# Stepwise edits to a nanobody against a CAP-Gly domain

Target, CAP-Gly domain-containing protein from Bilateria (possibly one domain of it): MGKYNPEEAARREAEKKREEEEEENAVKKIAVNDRCLVSVPGQPVRKGQVMYVGKTEFKPGWWVGIKYDEPMGKNDGTVAGKQYFSCAPKYGGFVKPIHVEVGDFPEDDDLGLDDEL
Starting binder, a nanobody (VHH): QVQLQESGGGLVQAGGSLRLSCAASGRTSSIPLVGWFRQAPGKEREFVATIFLRSGHSYYTDSVKGRFTISRDNAKNTVYLQMNSLKPDDTAVYYCAALDYGRVSGKSLEDSDYWGQGTQVTVSS

Folding the sequences together gives this model.
Amino acid sequence: MGKYNPEEAARREAEKKREEEEEENAVKKIAVNDRCLVSVPGQPVRKGQVMYVGKTEFKPGWWVGIKYDEPMGKNDGTVAGKQYFSCAPKYGGFVKPIHVEVGDFPEDDDLGLDDEL
Amino acid sequence: QVQLQESGGGLVQAGGSLRLSCAASGRTSSIPLVGWFRQAPGKEREFVATIFLRSGHSYYTDSVKGRFTISRDNAKNTVYLQMNSLKPDDTAVYYCAALDYGRVSGKSLEDSDYWGQGTQVTVSS
């Protein structure tokens, strides 16, 4: 298992290209200001708003920047000194597009501060 | 309430294929996310794959990428796990789980109250 296999390397490269294509297709369905759900294995599902879609300086590939409805993120829209969007501290995060579902996910829980409920 | 029922498990030789189904019934309209987990004897339950029902966006644990495909048929309220190139290490009880995501956030799929009873997959060498 420790020896390099040219046929395995070619197979691995082909799979990597397919994953990149899937990533690009996923980002076509995601737009800034979309409401969304974010699901990452082992983490709570989070609701938020898409604030950024694009490439970044901290890691290659497509990324989606999210402003979460609750302080369940890691940043304020700035990572390693570059600002991609702005939000309150701990409300921002970046995830791969495959972890994002856009749809009708309103802020009803945040609006639960309304005394008329 | 949501009820989940897995099916499609069985005995298969290494290199073979199986297709698991997770049929959902009850109040399924509020379910955005379904996933598959597995538990081998003496091991903790582990994540396999998940799918967003609206978009079809899906992701997998590394050990099954390229071999397993999760999909859904929303008209039938069913999620599938197509398992190809099966290995003895894939032997486990496979469970589906569904997250009823409404206004209450903060739950992970692993902590969902909606789980199937499991279906045994055994891969012989």
């Amino acid at each position: 298992m420790g020896k390099y296999n040219p046929e395995e390397a070619a197979r691995r490269e082909a799979e990597k290209k397919r994953e990149e294509e899937e990533e690009e297709n996923a980002v076509k369905k995601i737009a800034v200001n979309d409401r969304c759900l974010v699901s990452v294995p082992g983490q709570p599902v989070r609701k938020g708003q898409v604030m950024y879609v694009g490439k970044t300086e901290f890691k290659p590939g497509w990324w989606v920047g999210i402003k979460y409805d609750e302080p369940m993120g890691k940043n304020d829209g700035t990572v390693a000194g570059k600002q991609y969007f702005s939000c309150a501290p701990k409300y921002g995060g970046f995830v791969k597009p495959i972890h994002v579902e856009v749809g009708d996910f309103p802020e009803d829980d945040d609006l639960g501060l309304d005394d008329e409920l | 309430q949501v009820q989940l029922q897995e099916s499609g498990g069985g005995l298969v030789q290494a290199g073979g294929s199986l297709r698991l189904s997770c049929a959902a019934s009850g109040r399924t309209s509020s379910i955005p996310l379904v996933g598959w987990f597995r538990q081998a004897p003496g091991k903790e339950r582990e994540f396999v794959a998940t799918i967003f029902l609206r978009s079809g966006h899906s992701y997998y644990t590394d050990s099954v990428k390229g071999r397993f495909t999760i999909s859904r048929d929303n008209a039938k309220n069913t999620v599938y796990l197509q398992m190809n190139s099966l290995k003895p290490d894939d032997t486990a009880v496979y469970y589906c789980a569904a997250l009823d995501y409404g206004r209450v956030s903060g739950k992970s799929l692993e902590d969902s109250d909606y789980w199937g009873q499991g279906t045994q997959v055994t891969v012989s060498s």

Numbering was sequential along each chain, not an antibody scheme. The modelled site ran along target strand residues L37, R46, K47 and V100–V102, with loops around S39–P41, P44–V45, P97–H99 and G103–D108. CDR2 of the binder lay along target S39 and H99–E101, with F52 and Y59 supplying aromatic surface. CDR3 ran beside target V45, where G106 and K107 formed backbone pairs, and CDR1 added P32 against target L37.

No binding was measured here: structures and outcomes alike were computed. Each step was compared with the running best, which at first was the starting binder.

## 1. F52->N/R54->N/V104->Y/E110->N

This edit was predicted to be strongly harmful, and the running best stayed as it was. In CDR2, F52 had packed on target S39, H99, V100 and E101, while R54 had used its backbone to bond E101. In CDR3, E110 had bonded the backbone of target G42 and V104 had no steady contact. The variant could not be placed reliably. Swapping aromatic F52 for a small polar residue probably cost packing, but the four changes were not separated.

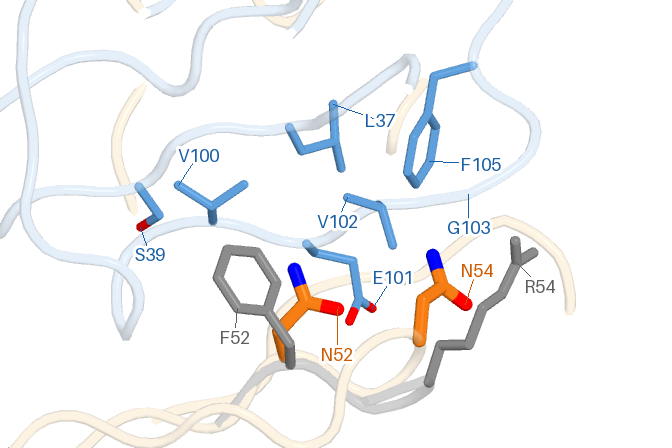
Close-up of F52->N/R54->N laid onto the earlier design's pose, old side chains gray, new ones orange and target residues blue, including S39, V100 and E101. Dashes in these pictures mark polar contacts in a single prediction; some don't hold up in repeat predictions, and the text doesn't count them.

## 2. F52->L/S55->E

The pair was predicted to be strongly harmful, so neither change was kept. F52 had the packing described above, and S55, also in CDR2, had bonded target E101 through both backbone and side chain. No dependable pose was found for the variant. A likely factor was charge: glutamate at 55 would put a negative group beside the acidic E101. The loss of the aromatic ring at 52 could have contributed too.

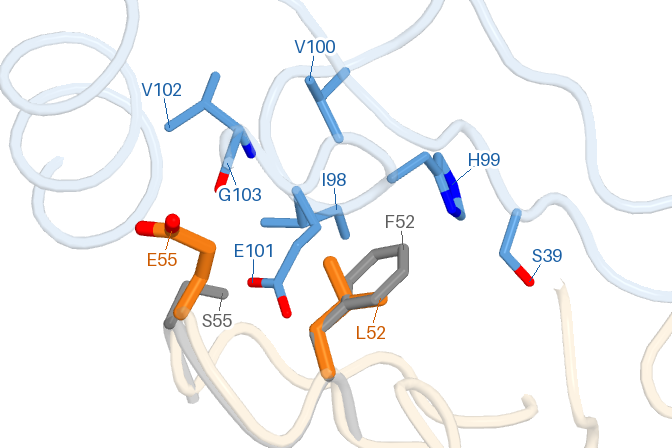
Close-up of F52->L/S55->E laid onto the earlier design's pose, with target S39, H99, V100 and E101.

## 3. Y101->R

This single edit was predicted to be helpful and became the running best. In CDR3, Y101 had packed on target L37 and K47. R101 gave up that packing, and its side chain instead bonded the backbone of target D104. A positive side chain plausibly suited the neighbourhood of this acidic residue better than a neutral ring.

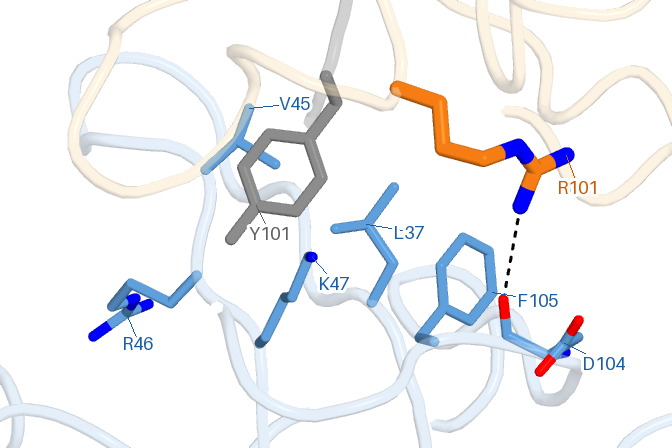
Close-up of Y101->R, with target L37, K47, D104 and F105.

## 4. R103->V

Made alone, this edit was predicted to be strongly harmful, and R103 was retained. The arginine sat in CDR3 without any steady contact to the target, and the valine variant yielded no trustworthy pose. The contacts therefore do not explain the size of the loss.

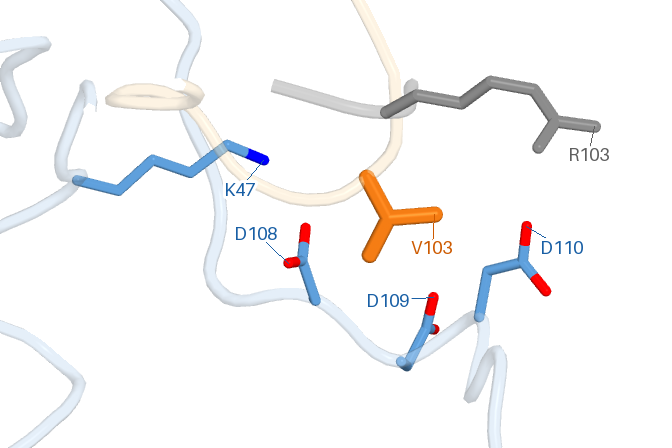
Close-up of R103->V laid onto the earlier design's pose, with target K47, D108, D109 and D110.

## 5. S108->N/L109->H

Together these CDR3 edits were predicted to be strongly harmful, and the running best stood. Both residues had made only slight contact: S108 near target Q43, P44 and V45, and L109 near S39 and V45. The variant's placement was too uncertain to read new contacts. Replacing a greasy leucine with a more polar histidine near V45 may have been unfavorable, though the two edits were not tested apart.

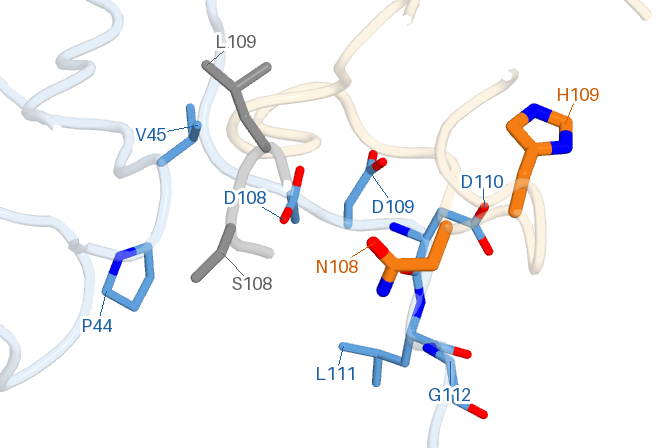
Close-up of S108->N/L109->H laid onto the earlier design's pose, with target P44, V45 and D108 among the residues drawn.

## 6. K107->T/S108->I

This CDR3 pair was predicted to be strongly harmful and was not carried forward. K107 had formed a backbone pair with target V45, and S108 had lightly brushed Q43, P44 and V45. Neither new residue could be assigned reliable contacts. Threonine removed the positive charge at 107, a possible cause, but isoleucine at 108 changed at the same time.

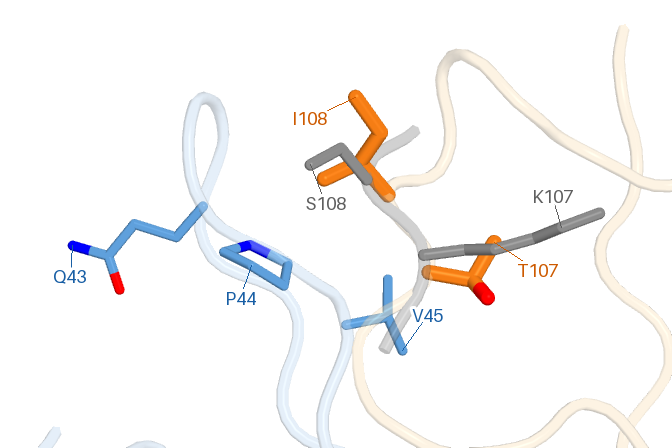
Close-up of K107->T/S108->I, with target Q43, P44 and V45.

## 7. R54->K/H57->N/K107->D/S108->T

The four edits were predicted to be strongly harmful, leaving the running best in place. R54 had bonded target E101 through its backbone. H57, also in CDR2, had packed on target A26 and I98, and its side chain had bonded the backbones of P97 and V100. K107 had its backbone pair with V45, and S108 made slight contact there. The model gave no reliable pose. Reversing the charge at 107 was the most drastic chemical change, but nothing here isolated it.

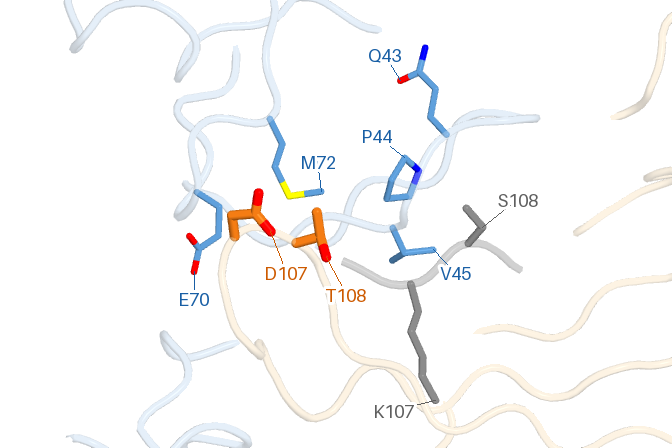
Close-up of K107->D/S108->T laid onto the earlier design's pose, with target Q43, P44, V45, E70 and M72.

## 8. L33->P

On its own, this edit was predicted to be strongly harmful, so L33 remained. This CDR1 residue had only grazed target L37 and S39, and the variant's pose was unreliable. Proline restricts the backbone, so a disturbed loop is a more plausible reason than the loss of such slight contact.

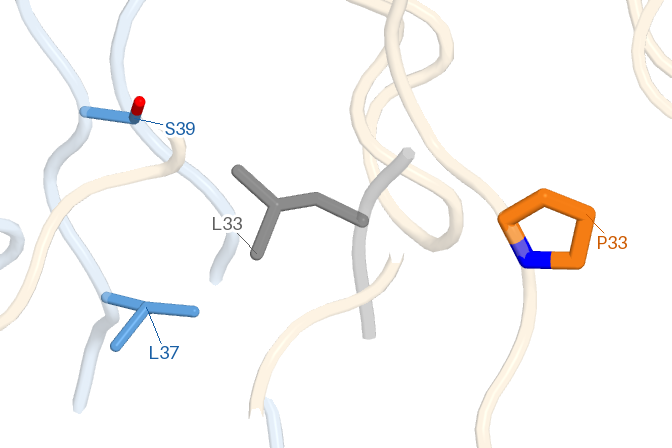
Close-up of L33->P laid onto the earlier design's pose, with target L37 and S39.

## 9. H57->N/V104->P/K107->D/S108->T

This set was predicted to be strongly harmful and was dropped. H57, K107 and S108 had the contacts given in step 7. V104, in CDR3, now packed on target L37, V45 and K47 in the running best. No secure pose emerged. Proline at 104 may have constrained the loop, while aspartate at 107 again reversed a charge; their shares cannot be told apart.

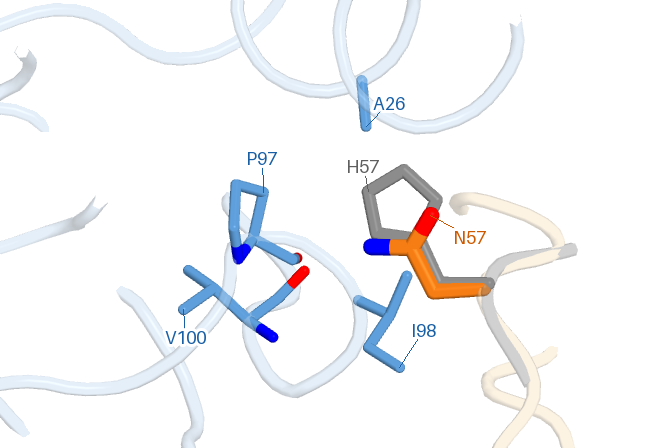
Close-up of H57->N laid onto the earlier design's pose, with target A26, P97, I98 and V100.

## 10. S55->R

Tested alone, this edit was predicted to be strongly harmful, and S55 was kept. The serine had bonded target E101 through its backbone and its side chain, whereas the arginine variant had no reliable contacts. Opposite charge near E101 evidently did not rescue the prediction; arginine's much greater bulk is a plausible reason.

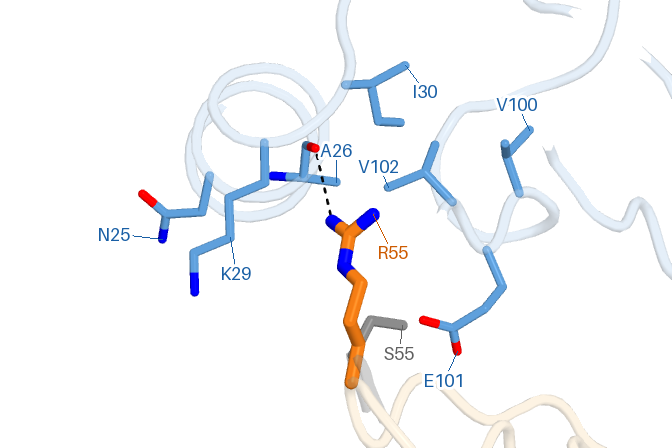
Close-up of S55->R, with target A26, K29, V100 and E101 among the residues drawn.

## 11. H57->N/K107->R

The pair was predicted to be helpful and became the new running best. N57 still packed on target I98 but lost H57's contact with A26 and its bonds to the backbones of P97 and V100. R107 preserved both the positive charge and the backbone pair with V45. Elsewhere, binder F47 stopped packing on target P41. With fewer contacts overall, the interface does not explain the gain, nor can it be assigned to either edit.

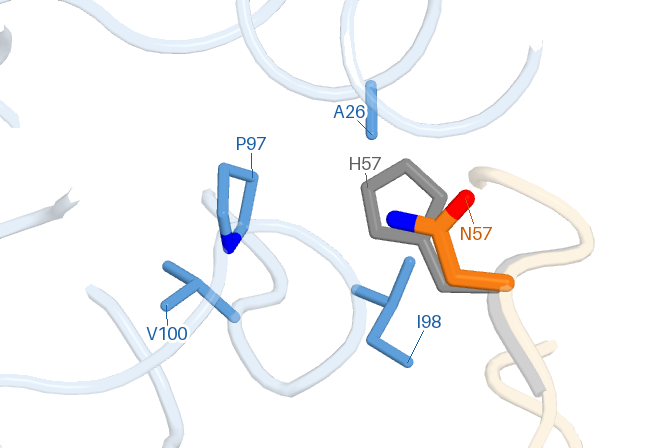
Close-up of H57->N, with target A26, P97, I98 and V100.

## 12. T50->K/R107->D

This combination was predicted to be strongly harmful, and the running best did not change. T50, in CDR2, had no steady target contact, while R107 had its backbone pair with target V45. The variant could not be docked with confidence. Charge reversal at 107 may have hurt, though the added lysine at 50 leaves doubt.

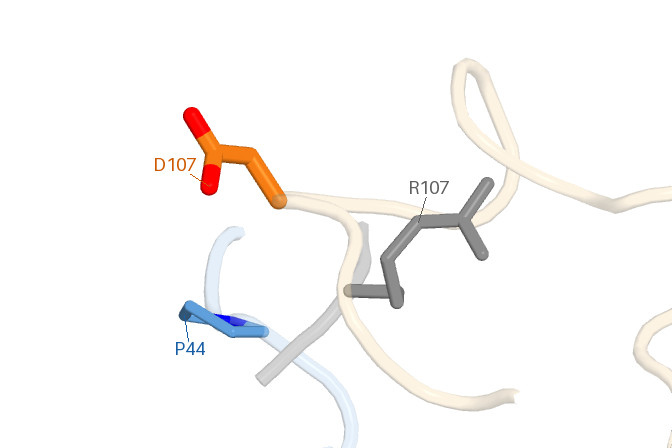
Close-up of R107->D laid onto the earlier design's pose, with target P44.

## 13. S55->D/G106->A/R107->L/L109->I

These edits were predicted to be strongly harmful, and none was adopted. S55 had bonded target E101 through backbone and side chain, with a further backbone bond to K29. G106 and R107 had both paired with the backbone of V45, and L109 had lightly touched S39. The new pose was not dependable. Aspartate at 55 would place like charge near E101, one possible contributor among four.

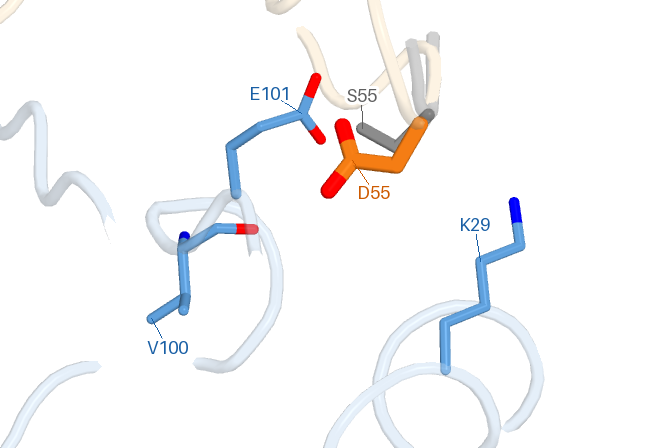
Close-up of S55->D laid onto the earlier design's pose, with target K29, V100 and E101.

## 14. T50->M/Y59->E/V104->T/G106->F

The set was predicted to be strongly harmful and was set aside. Y59, in CDR2, had bonded target S39 and packed on S39, V40, P41 and H99; E59 packed only on P41. M50 gained packing on S39 and P41, as did binder F47 on P41. In CDR3, T104 lost V104's packing on L37 and V45, and F106 packed on E70 and M72 but lost G106's backbone pair with V45. S105 also left K47. Loss of the aromatic ring at 59 probably mattered, but it was not isolated.

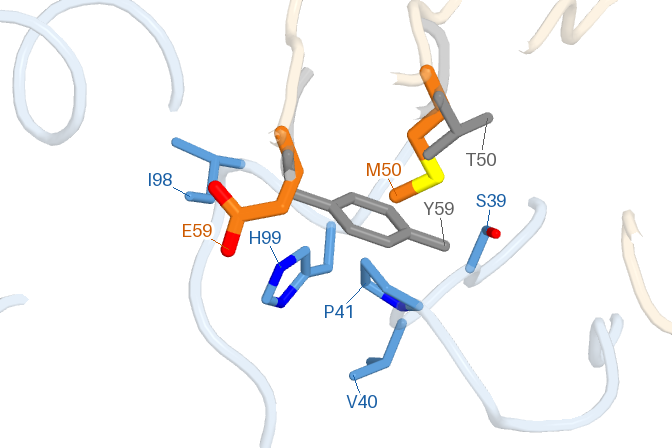
Close-up of T50->M/Y59->E, with target S39, V40, P41, I98 and H99.

## 15. R54->S/N57->H/R101->Y/S105->T

Here too the edit was predicted to be strongly harmful, so the running best held. S54 kept the backbone bond to target E101, and H57 regained A26 and a bond to the backbone of V100. Y101 still bonded the backbone of D104 and added packing on F105. T105, however, lost S105's packing on K47, and binder Y59 exchanged its S39 contacts for I98, while F47 gained P41. Removing the positive charge at 101, near D104, may have contributed; the contacts alone do not settle it.

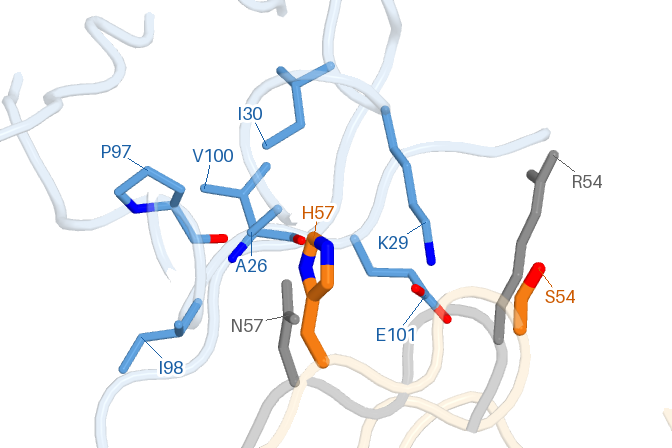
Close-up of R54->S/N57->H, with target A26, I98, V100 and E101 among the residues drawn.

## 16. L33->M/G102->L/R103->V/S108->T

This combination was predicted to be helpful and replaced the running best. M33 packed on target S39, and T108 packed on P44. L102, where glycine had made no steady contact, packed on P106. V103 packed on V45 and bonded K47 through its backbone. R101 gained a salt bridge with D104 and a backbone bond to K47, and L53 gained one to E101. V104 lost L37 and V45, and S105 lost its packing on K47. Added nonpolar surface beside V45 and P106 plausibly helped, but no single edit earned the credit. R103->V had failed alone in step 4, so its effect seemed to depend on its surroundings.

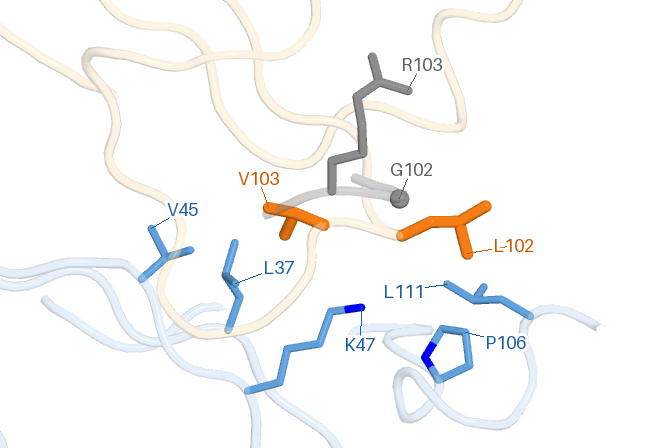
Close-up of G102->L/R103->V, with target L37, V45, K47, P106 and L111.

## Overall best

The design from step 16 was the overall best, predicted to be far better than the start. It carried L33->M, H57->N, Y101->R, G102->L, R103->V, K107->R and S108->T.

Final binder: QVQLQESGGGLVQAGGSLRLSCAASGRTSSIPMVGWFRQAPGKEREFVATIFLRSGNSYYTDSVKGRFTISRDNAKNTVYLQMNSLKPDDTAVYYCAALDRLVVSGRTLEDSDYWGQGTQVTVSS

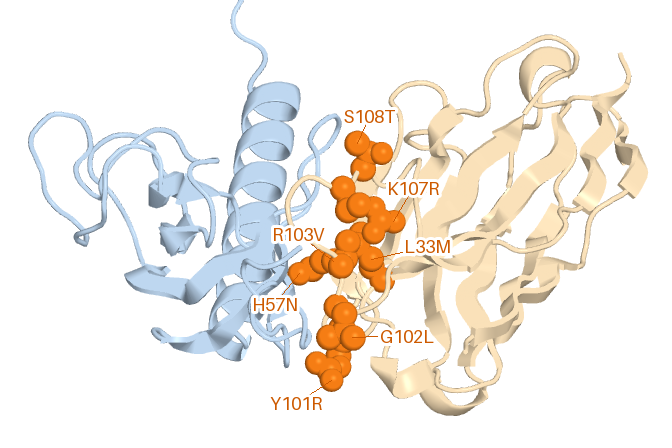
The whole final complex, target pale blue and binder pale orange, with side chains that differ from the start as orange spheres.

## What this target wants from a binder

The predictions favored a CDR2 that lies along target S39 and H99–E101. Aromatic residues at 52 and 59 suited that surface; their replacements failed, though always in company. Position 55 favored small serine: arginine failed alone, and the acidic residues failed within sets. Asparagine at 57 was acceptable in a helpful pair, but histidine was not ruled out.

In CDR3, the clearest single lesson was arginine at 101, near target D104. Position 107 favored lysine or arginine, with threonine, leucine and aspartate appearing only in failed combinations. Glycine at 106 kept its backbone pair with V45, and both replacements failed in sets. Nonpolar residues at 102 and 103 appeared useful together in the final setting, yet valine at 103 was harmful alone earlier.

The predictions advised against proline at 33, and suggested caution with it at 104. They also favored avoiding acidic side chains near target E101 and testing combined edits separately before trusting any one of them.